# Tuning an antibody against an ArsR family regulator

The target is an ArsR family transcriptional regulator from Eubacteriales, possibly just one domain: MVHIHNLRDGFPIFKALDSETRIAIVELLANKGPMGMTEIAEELGITAGAITMHMKILAEAGIVCIEPSKGKHGIKKICSATDRKVIIESPCKSN

The starting binder is an antibody Fv: VH: QVQLQESGPGLVKPSETLSLTCTVSGGSISSRKYLWTWIRQSPGKGLEWIGHIRHSGRTYYNPSLKSRLTISIDTSKTQFSLKLSSVTAADTAIYYCVRFDLHTGIEIWGQGTMVTVSS VL: DIQMTQSPSSLSASVGDRVTITCQASQDIDINLNWYQQKPGKAPKLLIYDATNLQTGVPSRFSGSGSGTDFTFTISSLQPEDIATYFCQHRHLRTEAFGGGTKVEIK

Predicted structure:
């Protein structure tokens, strides 16, 4: 869980999620579970190279995990969404 | 080596249906990694994406053409096709079929076929 | 519907000059932008994919940069064989569109 008390501390996560493509990747992984980079590319109709770049950004922000696994032709990278929750406390008092 | 070839009538009358076939040789059309794409080029509008189809039959269309457009795939004949209904002079163009490989980014283009819409 | 605005529509330069072409998307497309070269009578040829990556076999004098909405294509030292029309294209979330093209000529 990532608890953002100060909105500026959330900036890396906000930047990582400021992309329709990266949101689509996270939604795909959340709905269908772990899969490889090429499977994500097939599902979203985006090149595997672009998926690799987006996955890097998401992984650096802690939103996804990329883990090596055995594949048919050597090491395959398995991508999964983390169970992280992002909580943003309002700067305005509710009453 | 994989080659794509467009075929169909070069002349189509206004209001009729434009029908083209792309024949794929030297490779399979059943793989999940490809987008089977139609693109056209006219002097007035330049290059225009028409749409694409997946091996499964799932299609994605240019919104401006969607109401008149059908793309289909026949894995047994190693072909995919384009039908565009109710054509006008604005549909006169060179039509290309293209295979886009989602894993590598490599594209294979057909030679193109000229289609003229005229009385 | 994402529109691609490409500039200039044509340019003329000398062999050895640096050539720059720009492309602007009407909304954020991340890096989902390609650059194509087309010579008369031929199908377009992909030069750069995903904004910055050179396709196999493409000379290193070609480069691309940018993300989001603003993209740049550069020929660092124009050669006679680079006479062509150049196009940008997005492939963002299952739709595609091309820019209007830039015709490049030698002075």
């Amino acid at each position: 869980m990532v608890h953002i008390h100060n909105l500026r501390d959330g900036f890396p996560i906000f930047k990582a999620l400021d992309s329709e493509t990266r949101i689509a990747i996270v939604e795909l992984l959340a709905n269908k579970g772990p899969m490889g980079m090429t499977e994500i590319a097939e599902e979203l109709g985006i090149t595997a190279g672009a998926i690799t770049m987006h996955m890097k950004i998401l992984a650096e922000a802690g939103i996804v995990c990329i883990e090596p696994s055995k594949g048919k032709h050597g090491i395959k990278k398995i991508c999964s969404a983390t169970d992280r929750k992002v909580i943003i406390e309002s700067p305005c008092k509710s009453n | 080596q994989v080659q794509l070839q467009e075929s169909g009538p070069g002349l189509v009358k206004p209001s009729e249906t434009l029908s083209l076939t792309c024949t794929v040789s030297g490779g399979s059309i059943s793989s999940r990694k490809y987008l089977w794409t139609w693109i056209r080029q006219s002097p007035g509008k330049g290059l225009e994406w028409i749409g694409h189809i997946r091996h499964s039959g799932r299609t994605y269309y240019n919104p401006s053409l969607k109401s008149r457009l059908t793309i289909s795939i026949d894995t047994s004949k190693t072909q995919f096709s384009l039908k565009l209904s109710s054509v006008t002079a604005a549909d006169t163009a060179i039509y290309y079929c293209v295979r886009f490989d989602l894993h590598t980014g490599i594209e294979i283009w057909g030679q193109g076929t000229m289609v003229t819409v005229s009385s | 519907d994402i529109q691609m605005t490409q500039s200039p529509s044509s340019l003329s330069a000398s062999v050895g000059d640096r050539v720059t072409i720009t492309c602007q998307a009407s909304q954020d497309i991340d890096i989902n932008l390609n650059w194509y070269q087309q010579k008369p009578g031929k199908a377009p040829k992909l030069l750069i994919y995903d904004a910055t990556n050179l396709q196999t076999g493409v000379p290193s004098r070609f480069s691309g940069s940018g993300s989001g909405t603003d993209f740049t294509f550069t020929i660092s030292s124009l050669q006679p064989e680079d006479i062509a029309t150049y196009f940008c294209q997005h492939r963002h979330l299952r739709t595609e569109a091309f820019g209007g093209g830039t015709k490049v000529e030698i002075k």

The site includes the target's helical residues E20–R22, T38, A41–L44, A48–A50, M53, H54 and I57, and the loop residues D18, S19 and G45–T47. Antibody residues are labelled heavy or light and numbered sequentially along each chain. All structures and outcomes here are computed, with nothing measured.

Each step alters the current lead, meaning the best design so far, and is compared with it.

## Step 1

Q: What happens with heavy L102Y, light D30Y and light D50S?

A: The variant comes out far behind in the prediction and yields no reliable pose. Heavy L102, in CDR-H3, normally rests on target G45 and I46 and forms a backbone hydrogen bond with A48. Light D30 hydrogen-bonds to target S19 and T21, and light D50 to T47. Any of these could be disrupted.

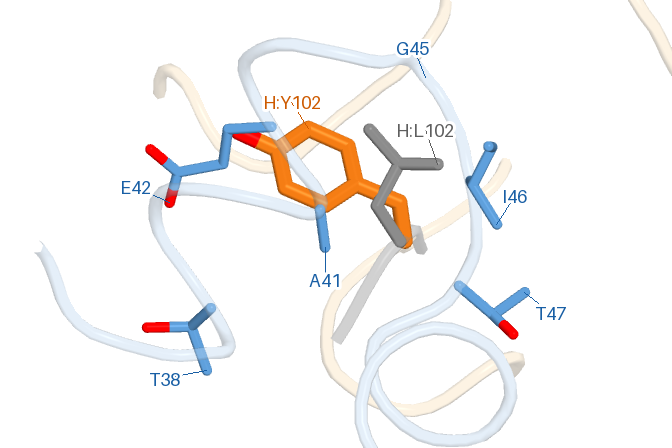
Heavy L102Y overlaid on the earlier pose near target G45–T47, with the old side chain gray, the new orange and the target blue. The close-ups each come from a single predicted structure, whose polar contacts are dashed; the description keeps to bonds found in a majority of the models.

## Step 2

Q: How does heavy K33R fare?

A: It is predicted to be beneficial and joins the current lead. Both side chains at this CDR-H1 position only graze target E42, so the contacts do not explain the gain.

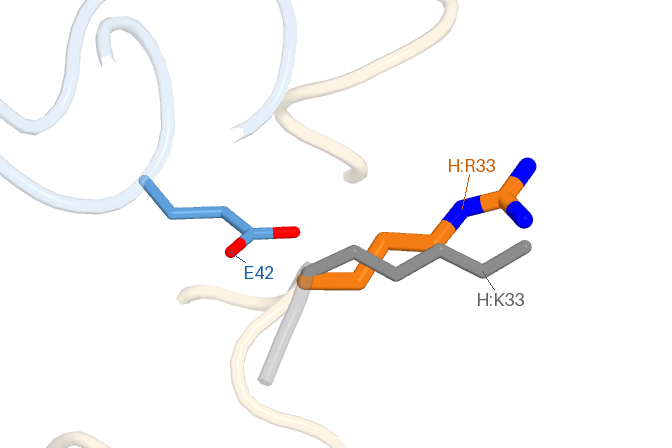
Heavy K33R beside target E42.

## Step 3

Q: What about light D30F, N32S and E96G together?

A: They come out ahead in the prediction, and all are kept. In CDR-L1, light F30 trades hydrogen bonds for packing against target M53, H54 and I57, a largely nonpolar helix face that plausibly suits an aromatic ring. Light S32 makes only glancing contact and light G96 nothing steady. Light D50 and L93 also gain packing, on target T47 and I46 respectively. No one change can claim the credit.

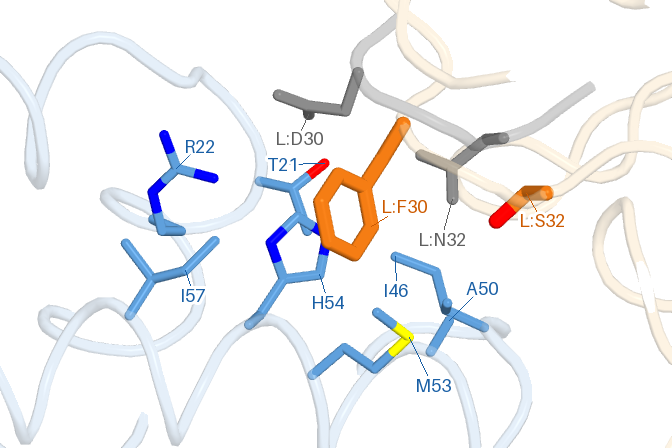
Light D30F and N32S with target I46, A50, M53, H54 and I57.

## Step 4

Q: Where do heavy R54H, light I31Y and light L93D take the design?

A: It is far inferior by the score, with no dependable pose. Heavy R54, in CDR-H2, had bonded to the backbone of target E42, and light I31 had lain against target A50 and M53. Light D93 would bring a negative charge near target E20, so repulsion is one possible cause.

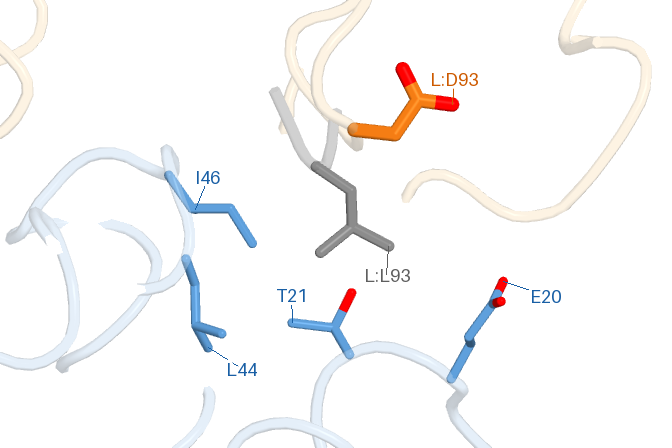
Light L93D overlaid on the earlier pose near target E20 and I46.

## Step 5

Q: What is the effect of heavy G105A with light L93Q?

A: The pair is superior by the score and enters the current lead. Light Q93, in CDR-L3, hydrogen-bonds to target E20, where leucine had packed against E20 and I46. An amide seems a sensible partner for a carboxylate, though neither change is tested alone. Heavy position 105 loses its faint touch on target T47, and light R94 its bond to the target E43 backbone.

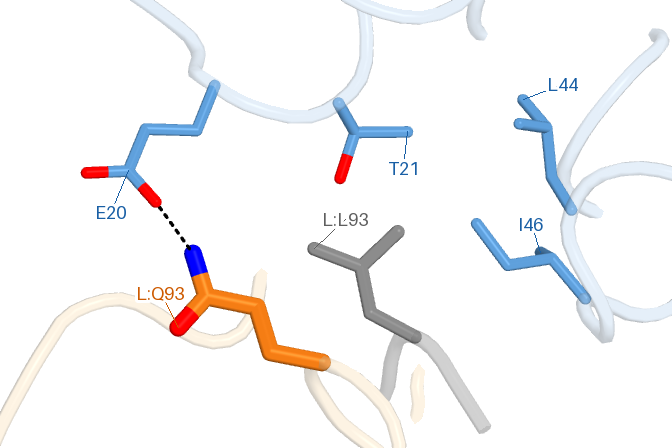
Light L93Q with target E20, T21, L44 and I46.

## Step 6

Q: How do light D50N and Q93V compare?

A: They are predicted to be strongly deleterious, and the placement becomes uncertain. Valine cannot make glutamine's side-chain bond to target E20. In CDR-L2, asparagine may be a weaker acceptor than aspartate for target T47.

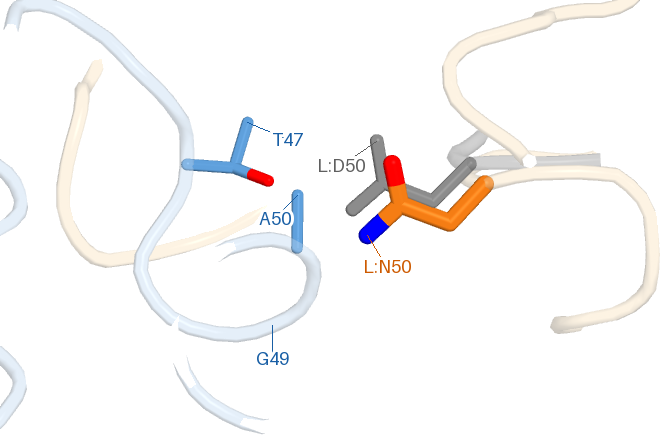
Light D50N overlaid on the earlier pose near target T47, G49 and A50.

## Step 7

Q: What does heavy R32K do?

A: It is predicted to be neutral, and arginine stays. Lysine still packs against target E42 but lacks arginine's salt bridges to E42 and E43. Those bridges apparently add little, perhaps because lysine retains a positive charge near the acids.

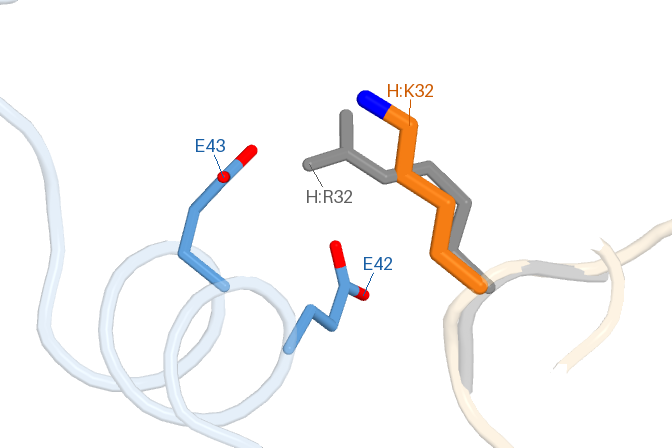
Heavy R32K with target E42 and E43.

## Step 8

Q: What follows from heavy R54F and L102K?

A: The design falls far behind in the prediction, without a trustworthy pose. Phenylalanine's ring cannot hydrogen-bond to the backbone of target E42, and lysine brings charge to the uncharged G45–I46 surface. Either might be responsible.

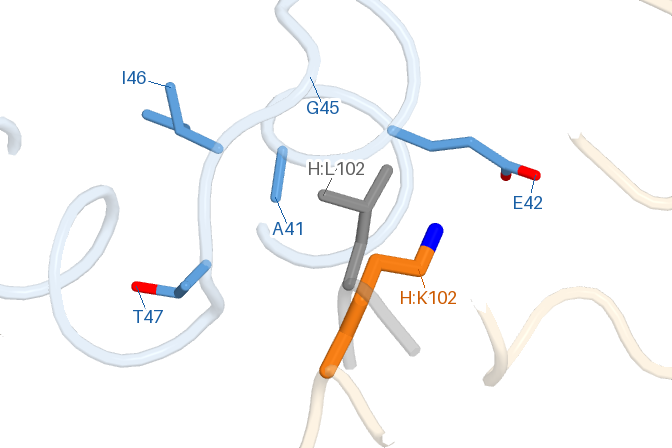
Heavy L102K overlaid on the earlier pose near target G45–T47.

## Step 9

Q: How does the design respond to heavy H103Y, light Q93L and light T95S?

A: By the score, it is far inferior. Heavy Y103 keeps histidine's packing on target T38 and E42 and its hydrogen bond to E42. Light L93 gives up target E20 for L44 and G45, including a backbone bond, while light H92 gains packing on target I46. Light S95 has no stable contact. These contacts do not account for so large a drop.

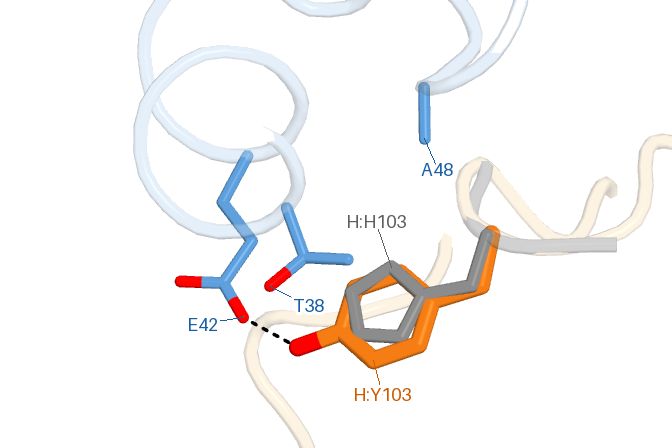
Heavy H103Y with target T38, E42 and A48.

## Step 10

Q: What comes of heavy R32L, heavy R54K and light F30A?

A: The combination is predicted to be deleterious. Heavy K54 preserves the bond to target E42's backbone, but heavy L32 loses the salt bridges. Light A30 merely brushes target H54 and leaves M53 and I57 uncovered. Since step 7 sheds the bridges harmlessly, lost ring packing or lost charge seems the likelier cause.

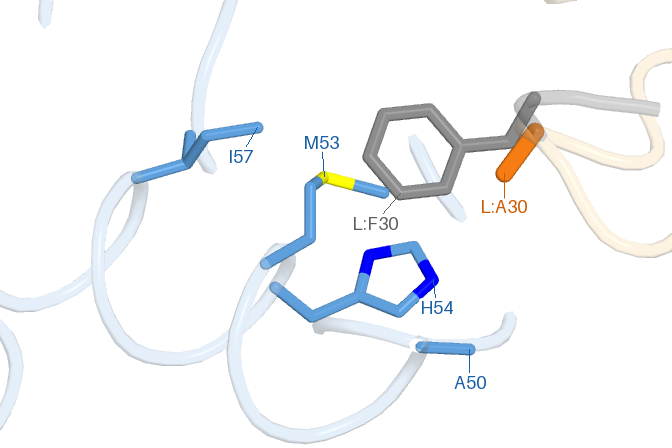
Light F30A with target A50, M53, H54 and I57.

## Step 11

Q: What about heavy R32H, R54D and L102I?

A: These come out far behind in the prediction. Heavy I102 keeps the backbone bond to target A48, but its packing shifts from G45 and I46 to A41 and T47. Heavy H32 forms no salt bridges, and heavy D54 loses hold of target E42. Light R94 gains contacts with target E42, E43 and G45, yet making the heavy chain more negative probably suits this acidic patch poorly.

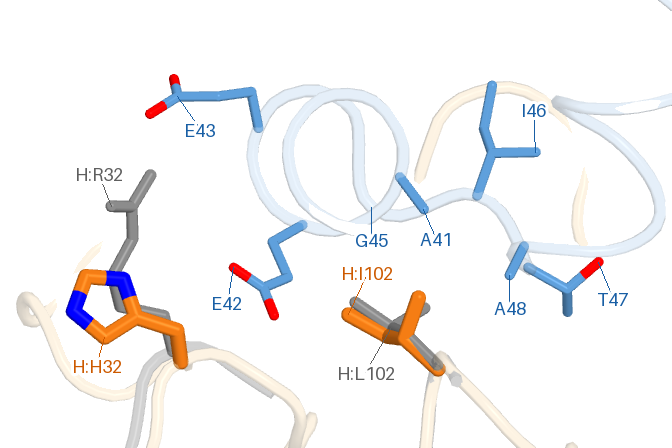
Heavy L102I and R32H with target A41–E43 and G45–A48.

## Step 12

Q: How do heavy R32H, R33L and H103D fare?

A: The set is inferior by the score. Heavy L33 gains packing on target T38 and E42, but heavy H32 lacks the salt bridges and heavy D103 loses the bond to E42. Light Q93 switches from target E20 to T21. Again, the added negative character may be unwelcome near target E42.

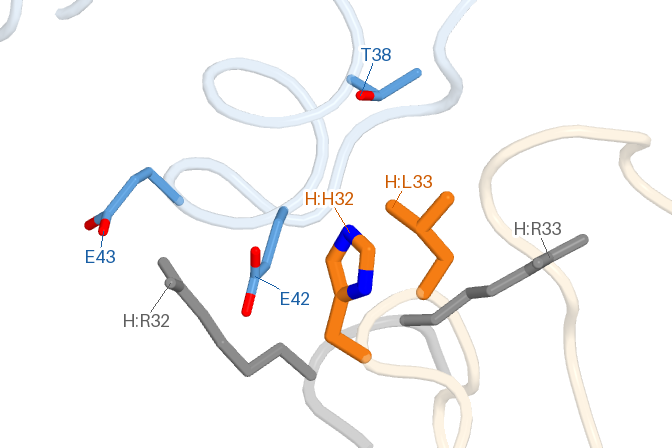
Heavy R32H and R33L with target T38, E42 and E43.

## Step 13

Q: What happens with heavy R32L, heavy L102Q and light F30Y?

A: The prediction puts this variant far behind and cannot settle its pose. Heavy R32L removes a charge beside target E42, while the other changes bring polar groups toward target I46 and the M53–I57 face. The cause cannot be singled out.

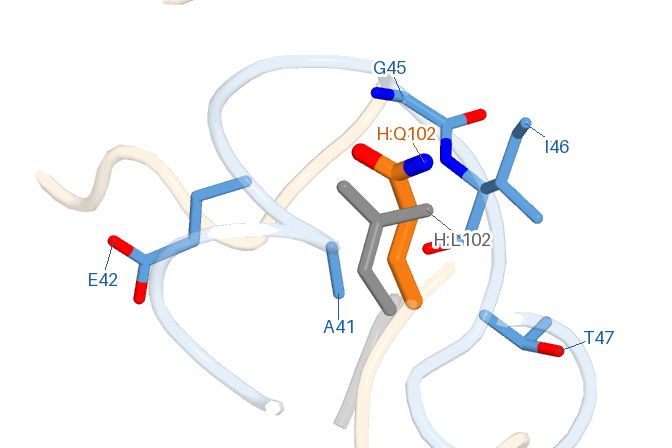
Heavy L102Q overlaid on the earlier pose near target G45–T47.

## Step 14

Q: What is the result of heavy L102F with light I31T?

A: The pair is predicted to be highly deleterious, leaving no credible pose. A ring may fit target G45 and I46 less well than leucine does, and threonine offers target A50 and M53 less nonpolar surface than isoleucine.

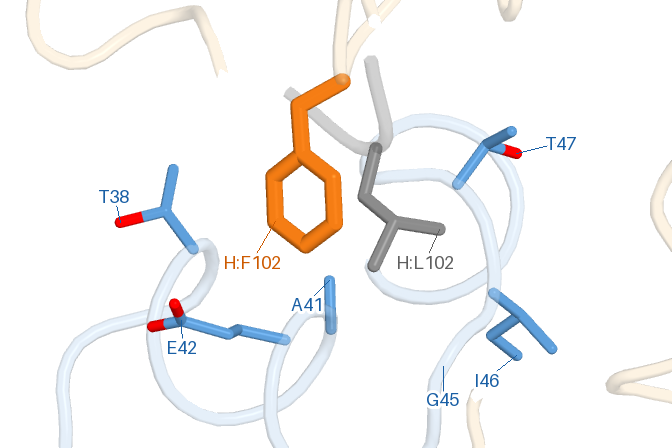
Heavy L102F with target T38, A41, E42 and G45–T47.

## Step 15

Q: Where do heavy R32F, R33L and L102D land?

A: They land far behind in the prediction, with the pose unresolved. Two positive charges vanish near target E42, and an acid replaces the leucine on target G45 and I46. Both effects plausibly hurt.

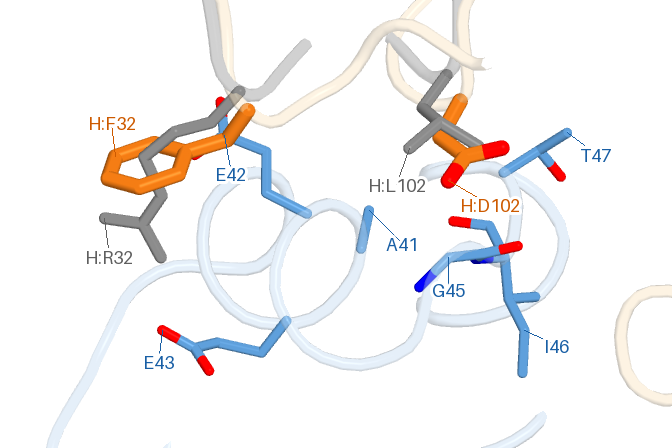
Heavy L102D and R32F overlaid on the earlier pose near target E42, E43, G45 and I46.

## Step 16

Q: What does heavy H103L do alone?

A: It is predicted to be deleterious. Leucine still touches target T38 but loses both packing and hydrogen bonding with E42. Light I31 and D50 also lose packing on target A50 and T47 respectively. This suggests that histidine's polar ring helps seat the wider interface.

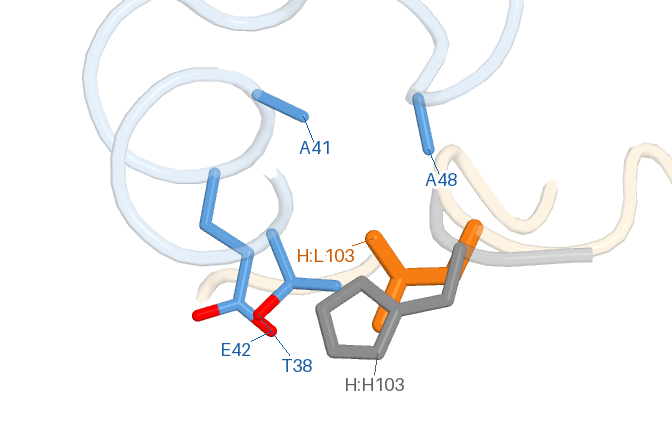
Heavy H103L with target T38, A41, E42 and A48.

## Step 17

Q: How do heavy R32E and L102D compare?

A: They are far inferior by the score, and no convincing pose emerges. Heavy E32 would face target E42 and E43, inviting repulsion, while heavy D102 would replace nonpolar packing with another negative charge.

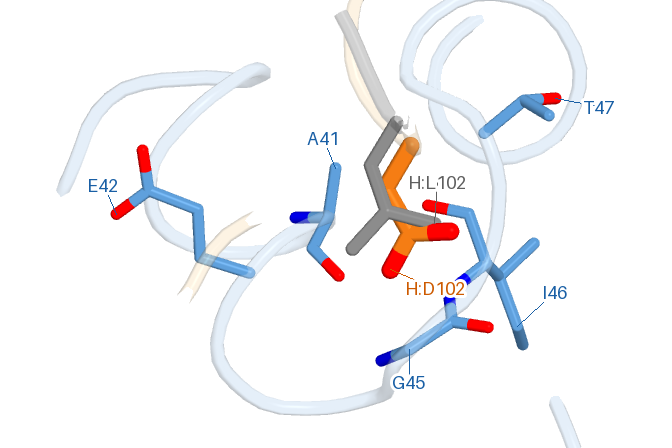
Heavy L102D overlaid on the earlier pose near target E42 and G45–T47.

## Step 18

Q: What comes of heavy H55P, heavy E107V and light H92L?

A: The trio comes out ahead in the prediction and becomes the current lead. Light L92 packs against target I46, a natural hydrophobic partner, where histidine had no stable contact in the previous lead. Light Q93 trades its bond to target E20 for packing on L44, so that bond appears dispensable. Neither heavy position touches the target steadily, though either change could contribute indirectly.

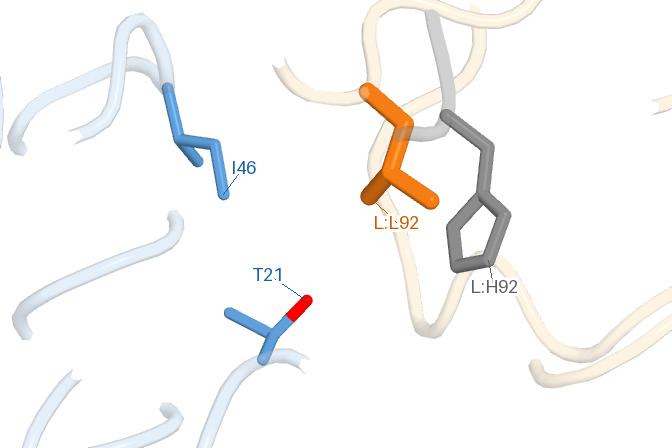
Light H92L with target T21 and I46.

## What the predictions favor

The best design carries heavy K33R, H55P, G105A and E107V, with light D30F, N32S, H92L, L93Q and E96G. It is far superior to the start by the score, and its predicted interface is moderately confident.

Its sequence is: VH: QVQLQESGPGLVKPSETLSLTCTVSGGSISSRRYLWTWIRQSPGKGLEWIGHIRPSGRTYYNPSLKSRLTISIDTSKTQFSLKLSSVTAADTAIYYCVRFDLHTAIVIWGQGTMVTVSS VL: DIQMTQSPSSLSASVGDRVTITCQASQDIFISLNWYQQKPGKAPKLLIYDATNLQTGVPSRFSGSGSGTDFTFTISSLQPEDIATYFCQHRLQRTGAFGGGTKVEIK

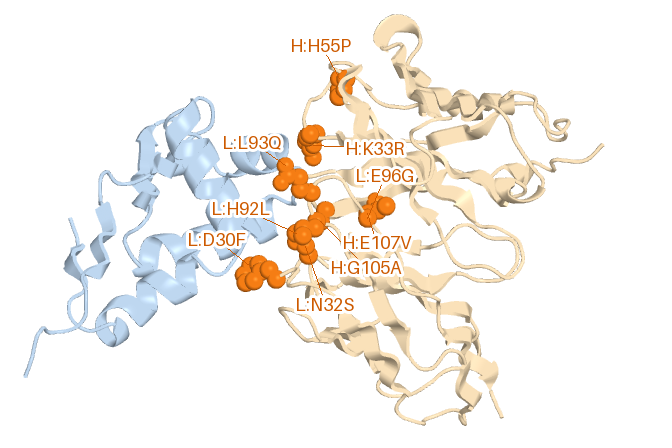
The final complex, with the target pale blue, the binder pale orange and side chains that differ from the start as orange spheres.

Around target E42 and E43, the predictions favor positive or hydrogen-bonding side chains: arginine or lysine at heavy 32, arginine at heavy 54 and histidine at heavy 103. Acids at these positions appear only in losing variants.

At the target's G45–T47 loop, they favor leucine at heavy 102 and light 92, with light D50 bonding to T47 and light Q93 against L44. Every variant replacing heavy L102 falls far behind, though always with other changes present. On the target's A50–I57 helix, they favor hydrophobic cover from light F30 and I31.

The patterns to avoid appear to be negative charge near the target's glutamates, reshaping heavy L102, and smaller or more polar side chains on the hydrophobic helix face.